The starting design was a 124-residue nanobody directed at a bacterial protein containing a translation elongation factor EF-Tu/EF1A C-terminal domain. All structures and binding effects described here were predicted by computation, not measured.

Target: MSHFHRPPDVEALVEFLPTSEGGKERSVRSGYRPNHLVAQNLLTSGHHEYLDKESVAPGESAKAQIWFLSPEQYPGCMWEGRVVRVQEGSRLVGHATITKVLNALLEKI

Starting nanobody: EVQLVESGGGLVQPGGSLRLSCAASGRISRILFMGWYRQAPGKGRELVAGIGGRGGGTGYADSVKGRFTISRDNAKNTLYLQMNSLRPEDTAVYYCAFTLPTPDPNAVENPEYWGQGTLVTVSS

Predicted structure:
């Protein structure tokens, strides 16, 4: 049964910091819902579905589709090659580099 | 500070191959992302292929999957694009870009450094 009624907002290359560099201590799987710094002072959660791995360890990368919580609140903030901070609270755990912008509302004008 | 220089462009027949190089010079800290972009006349710049700063993850535009391969030489901070089975629609100026971390942890955008571009023409 699908968790989503709509297509993903972006595709991204997600790279997690190694634990030794302050990253997570455990691997993640599809369904991981970290925060993303999408605009100044705006962290928003986004649901990750990984396309090429079942599990992504600290220091590893994966291709992801991402659904953001309220994309209508931050239009025009995504473009191909944009590197977005991925966080748990204030803790940087990785970077998501946008490789496709699928929700036109988010596409930089 | 950081300067990127592309090379390897030229005129090639359909079905041919080219290898683009992007050499970085200057003071380079940790790299977050490296990408090859292209811009055909009258079109916007599009991401063709990208590789993560740790070198473990790659992404490709659907139009080039299976034909283009991105790679890097970590020791030389050099990015490559191997282009095989070239088609006329691949004709464009190709640019490399590196994204580096911002020193300001509250910044929403990371600095990007771009090369001058190298022309690839695929024509009979």
């Amino acid at each position: 049964m699908s968790h989503f009624h709509r297509p993903p907002d972006v595709e991204a290359l997600v790279e997690f910091l190694p634990t030794s560099e302050g990253g997570k201590e455990r691997s993640v799987r599809s369904g991981y819902r970290p925060n993303h710094l999408v605009a100044q002072n705006l962290l928003t959660s986004g649901h990750h579905e990984y396309l090429d791995k079942e599990s992504v360890a600290p220091g590893e990368s994966a291709k992801a589709q991402i659904w953001f919580l309220s994309p209508e609140q931050y239009p025009g903030c995504m473009w191909e090659g944009r590197v977005v901070r991925v966080q748990e609270g204030s803790r940087l755990v990785g970077h998501a580099t946008i490789t496709k912008v699928l929700n036109a509302l988010l596409e930089k004008i | 500070e950081v300067q990127l220089v592309e090379s390897g462009g030229g005129l090639v027949q359909p079905g041919g191959s080219l290898r683009l190089s992007c050499a970085a010079s200057g003071r380079i800290s940790r790299i977050l992302f490296m990408g090859w972009y292209r811009q055909a006349p009258g079109k916007g710049r599009e991401l063709v292929a990208g590789i993560g700063g740790r070198g473990g993850g790659t992404g490709y535009a659907d139009s080039v999957k299976g034909r283009f391969t991105i790679s890097r030489d970590n020791a030389k901070n050099t990015l490559y694009l191997q282009m095989n089975s070239l088609r006329p629609e691949d004709t464009a100026v190709y640019y490399c870009a590196f994204t580096l971390p911002t020193p300001d942890p509250n910044a929403v955008e990371n600095p990007e450094y771009w090369g001058q571009g190298t022309l690839v023409t695929v024509s009979s």

Numbering runs sequentially along each chain, with no antibody scheme. The nanobody sat mainly against the target's strands. CDR1 reached target E21, V83, H95 and T97, CDR2 lay along E15, P18 and S61, and CDR3 covered L37, A39, Q40, W79 and V83. The framework met target E80, T99 and K100. Each candidate changed the reference, meaning the best nanobody up to that point.

## Candidate 1: G56R/P105S

G56 in CDR2 grazed target S61, and P105 in CDR3 grazed target R85. The candidate scored far below the reference, with no reliable pose. Glycine and proline both shape loops, so either change may have disturbed the backbone.

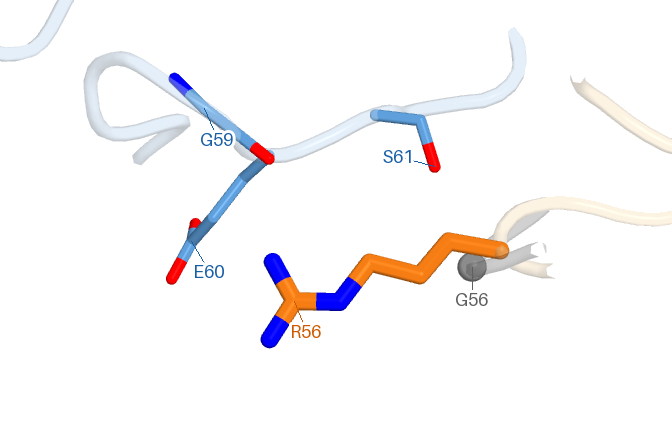
G56R laid onto the reference pose near target G59, E60 and S61, with the old side chain gray, the new one orange and target residues blue. Here and below, any dashes link polar atoms that lie close in one sampled model; the text goes by what most predictions agree on, which may be fewer bonds.

## Candidate 2: R54F

R54 in CDR2 packed on target P18 and made a backbone hydrogen bond to E15. Phenylalanine was inferior by the score. It kept the bond and lay against target E15, L17 and H95, while CDR3 lost contacts with target L37 and W79. A positive side chain probably suits this acidic neighborhood better.

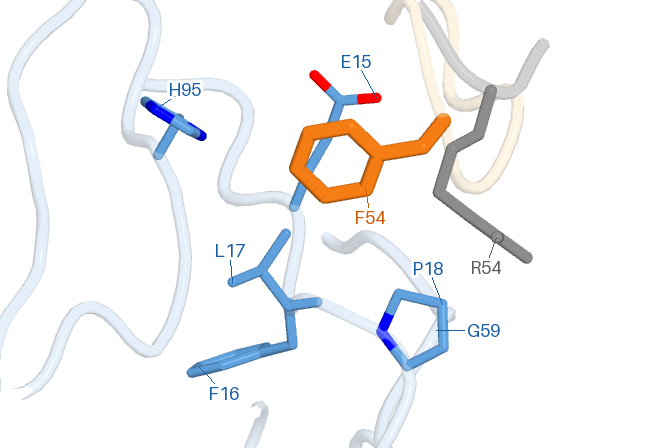
R54F among target E15, L17, P18 and H95.

## Candidate 3: N110P

N110 in CDR3 hydrogen-bonded to the backbone of target V83. This candidate scored above the reference and replaced it. Proline packed on V83 instead, as did binder F33. Nonpolar cover for the valine, perhaps with a stiffer loop, apparently outweighed the lost bond.

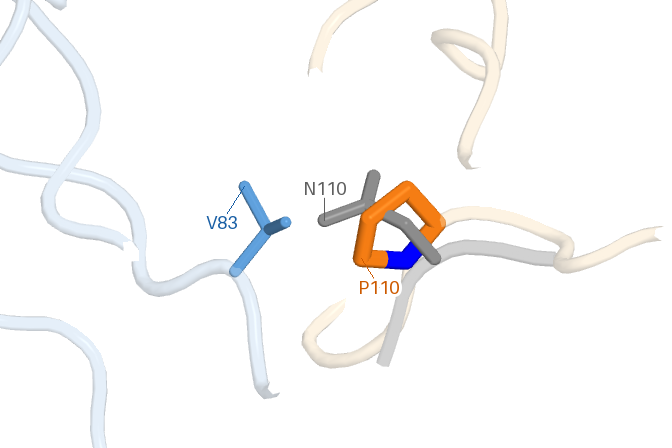
N110P beside target V83.

## Candidate 4: F33L

F33 in CDR1 rested on target V83 and T97. With leucine the score fell far below the reference, and no dependable pose emerged. Leucine is also hydrophobic, but may not fill the space of a flat ring.

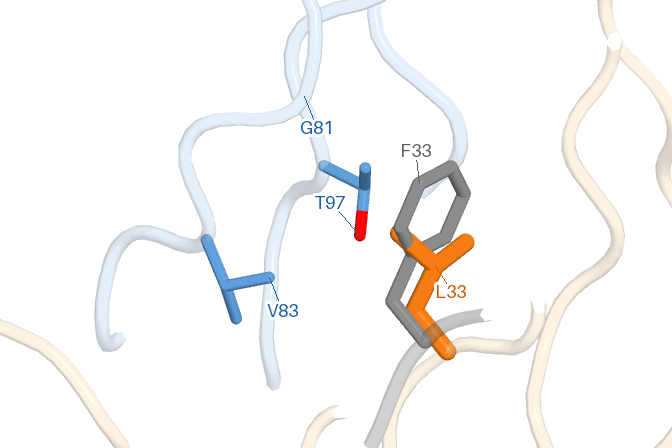
F33L near target G81, V83 and T97.

## Candidate 5: G55M/G57L

In CDR2, G55 brushed target E15, and G57 brushed L13 and S61. The pair scored below the reference. M55 packed on target E60 and L57 on L13, S61, A62 and K63, but binder F33 lost target V83. Added contact near CDR2 may have come at the cost of fit elsewhere.

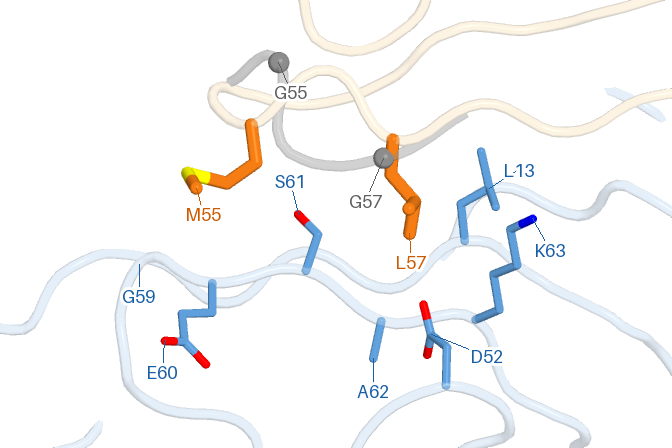
G55M/G57L with target L13, E60, S61, A62 and K63.

## Candidate 6: I51V/G57L

I51 in CDR2 only skimmed target L13, as G57 did L13 and S61. The score was about level, so the reference stayed. V51 made no lasting contact, L57 packed as before, and binder T58 gained a backbone hydrogen bond to target K63. This suggested that L57 was tolerable and pointed to G55M as the previous candidate's liability.

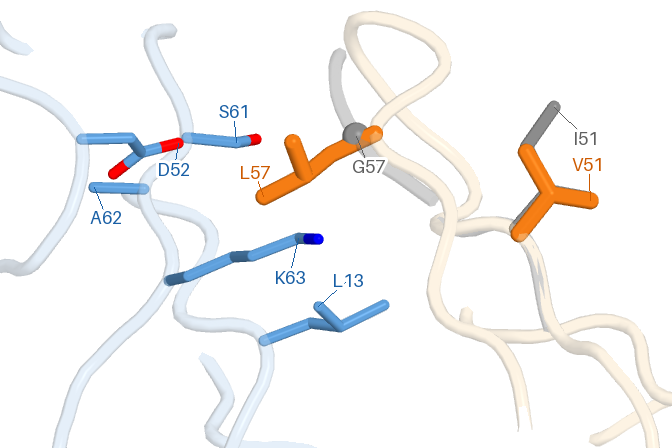
I51V/G57L near target L13, S61, A62 and K63.

## Candidate 7: F33Y/V108I

F33 lay on target V83 and T97, and V108 in CDR3 on L37, A39 and Q40. By the score the pair was far inferior, and its pose was uncertain. Both changes enlarged a packed side chain, so crowding at either site was plausible.

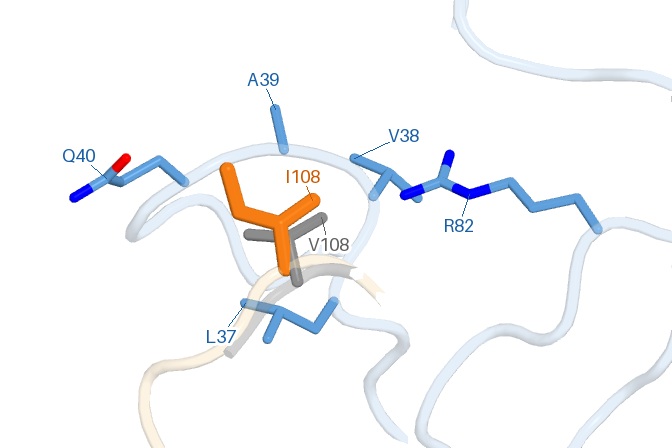
V108I near target L37, A39, Q40 and R82.

## Candidate 8: F33D

Aspartate replaced the ring that covered target V83 and T97. It scored far below the reference and could not be placed with confidence. A short, charged side chain likely gave up the packing and was costly to shield from water.

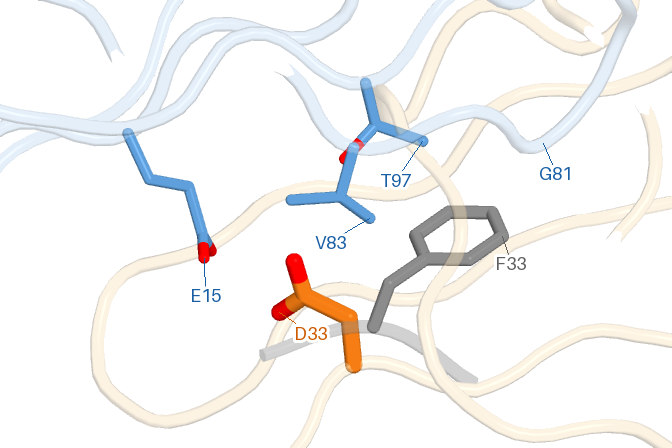
F33D laid onto the reference pose near target E15, G81, V83 and T97.

## Candidate 9: G57R

G57 had only marginal contact with target L13 and S61. Arginine scored below the reference. It formed a salt bridge with target D52 and a hydrogen bond to the S61 backbone, and binder T58 bonded to target K63. However, it approached the positive target K53, and binder F33 lost target V83, which may have outweighed those gains.

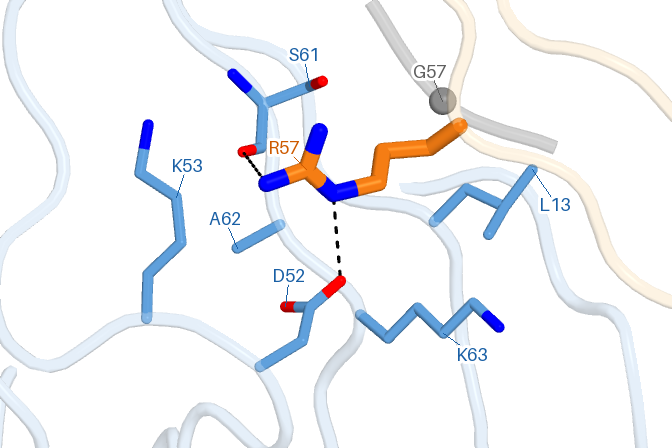
G57R with target D52, K53, S61 and K63.

## Candidate 10: E109D

In the reference, E109 of CDR3 packed on target W79 and formed a salt bridge with R82. Aspartate proved superior by the score and was carried forward with N110P. It kept the bridge without the W79 packing, and the backbone bond from binder T58 to target K63 appeared. A shorter side chain may hold the charge pair with less loss of flexibility.

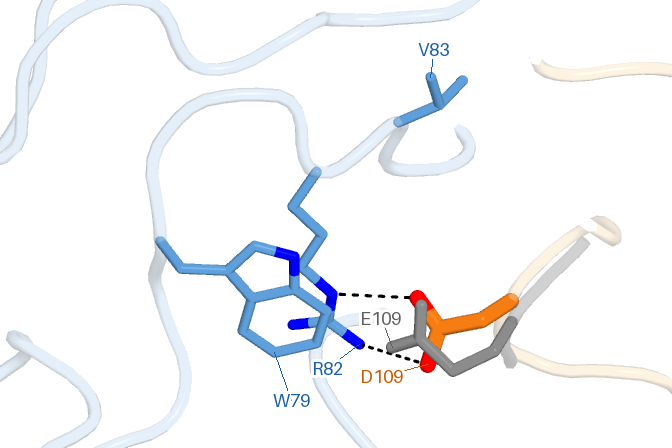
E109D near target W79, R82 and V83.

## Candidate 11: F33Y

On its own this time, F33Y added a hydroxyl to the ring lying on target V83 and T97. The result scored far below the reference. Tyrosine kept both contacts, though binder R54 stopped packing on target E15. The contacts hardly explain so large a drop, but the hydroxyl may have been poorly accommodated. F33Y could thus have sufficed for candidate 7's result, leaving V108I unjudged.

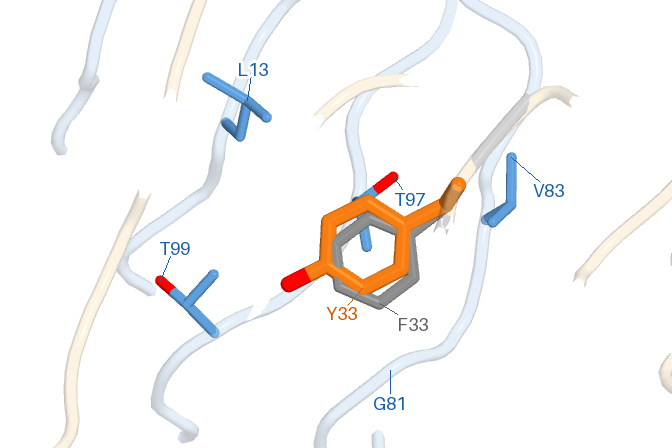
F33Y among target L13, V83, T97 and T99.

## Candidate 12: L32V

L32 in CDR1 spanned target V83 and H95. Valine was inferior by the score. It touched only H95, presumably being too short to reach both.

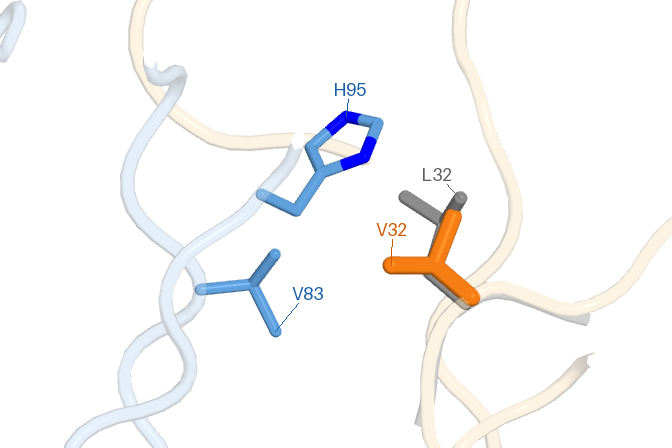
L32V beside target V83 and H95.

## Candidate 13: G52L/G57L

In CDR2, G52 lightly touched target L13 and E15, while G57 made a backbone hydrogen bond to target S61. Together the leucines scored above the reference, and both were kept. Each packed on target L13, with L57 also covering S61, A62 and K63. Binder G53 and R54 lost their backbone bonds to target E15, and binder L32 lost target V83. Burying L13 probably compensated, although neither leucine was tested alone.

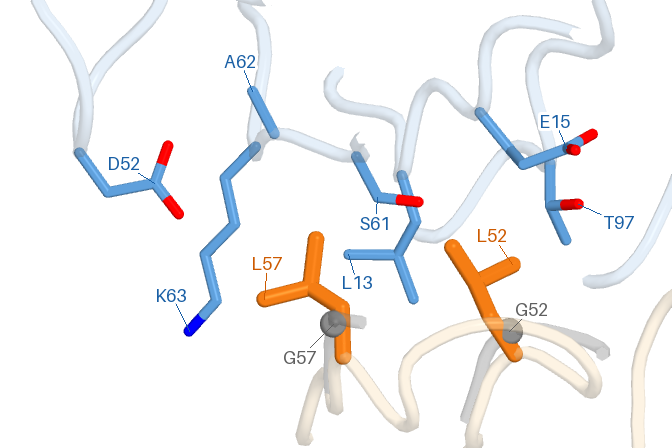
G52L/G57L around target L13, E15, S61, A62 and K63.

## Candidate 14: L52Q/R54I

Binder L52 packed on target L13, while R54 lay on P18 and formed salt bridges with E15 and E21. The score dropped below the reference. Q52 packed on target L13 and E15 and bonded to the L13 backbone. I54 made a backbone bond to target E15 and packed on E15, L17 and G59. Both salt bridges vanished, as did binder T58's bond to target K63. Losing the charge would fit the R54F result, but Q52 may have contributed.

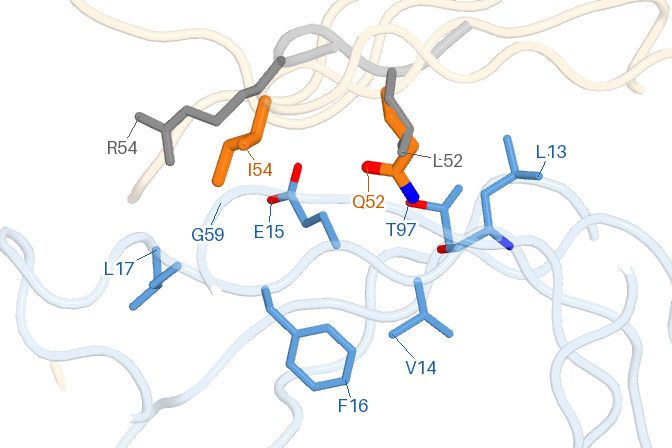
L52Q/R54I with target L13, E15, L17 and G59.

## Candidate 15: G50F/P110I

G50 in CDR2 just reached target L13, and P110 rested on target V83. This pair was far inferior by the score. The pose shifted, with F50 on target L13 and T99 and I110 making no stable contact. Binder F33 gained target G81 and V83, and binder Y37 bonded to the target E80 backbone. Binder L47 lost its E80 bond and T99 packing, and R54 left target P18. The new ring may have wedged the surfaces out of register, though losing proline could also have mattered.

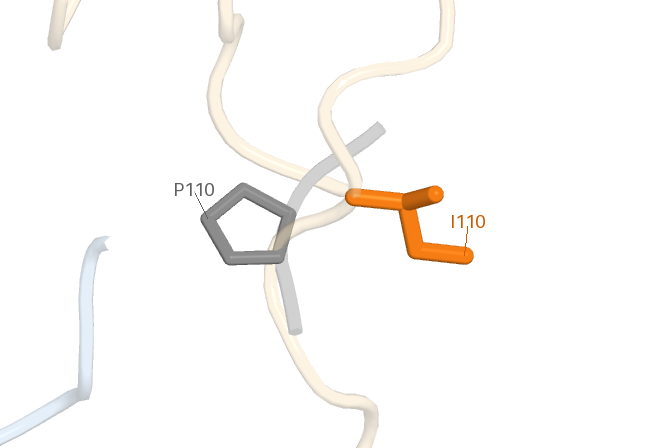
P110I with the old binder laid onto the new pose, where no target residue is close enough to be drawn.

## Candidate 16: L57K/N106L

L57 covered target L13, S61, A62 and K63, whereas N106 in CDR3 had no consistent partner. The candidate scored below the reference. K57 formed a salt bridge with target D52, but its packing on K63 and binder T58's bond to that residue disappeared. L106 merely grazed target Q40, and binder R54 gained packing on target E15. As with arginine, reaching D52 seemed a poor trade, although N106L clouds the comparison.

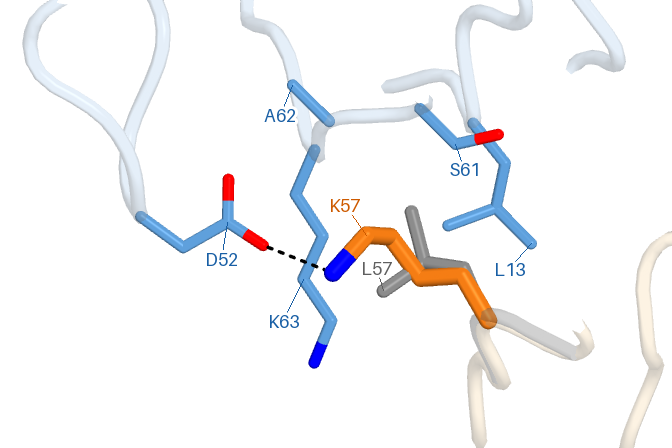
L57K near target L13, D52, S61, A62 and K63.

## What the target wants

The best design was candidate 13, carrying G52L/G57L/E109D/N110P. It scored far above the start and had a confidently predicted interface.

Final nanobody: EVQLVESGGGLVQPGGSLRLSCAASGRISRILFMGWYRQAPGKGRELVAGILGRGGLTGYADSVKGRFTISRDNAKNTLYLQMNSLRPEDTAVYYCAFTLPTPDPNAVDPPEYWGQGTLVTVSS

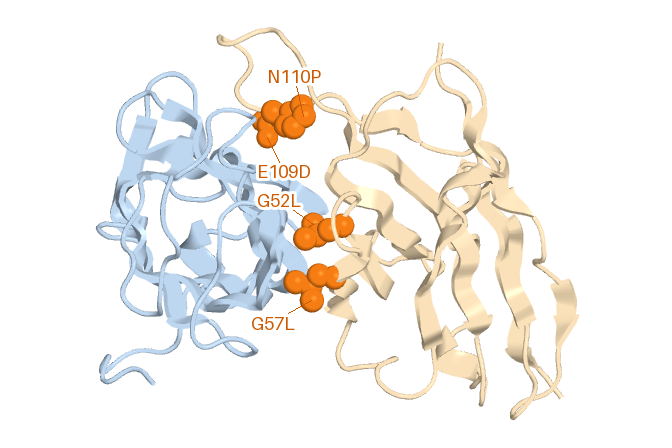
The final complex, with the target pale blue, the binder pale orange and side chains that differ from the start as orange spheres.

The predictions favor nonpolar cover for two target residues: L13, by binder L52 and L57 together, and V83, by P110 alongside binder T99. In CDR1 they favor leucine over valine at 32 and, strongly, phenylalanine at 33 against target T97. Charge suits two sites, with binder R54 facing target E15 and E21, and binder D109 facing target R82. The final model also rests on binder V108 against target L37, A39 and Q40, L47 against E80 and T99, and salt bridges from R30 to target E15 and D62 to K100, although none of these was tested in isolation.

The predictions argue against leucine, aspartate or tyrosine at binder 33, a hydrophobic replacement for R54, and a positive side chain at 57. Bulk at binder glycines 50, 55 and 56 also calls for caution, though it was only tried alongside other changes. Extra contacts often accompanied lower scores, so a new one is best judged by what it costs elsewhere in the interface.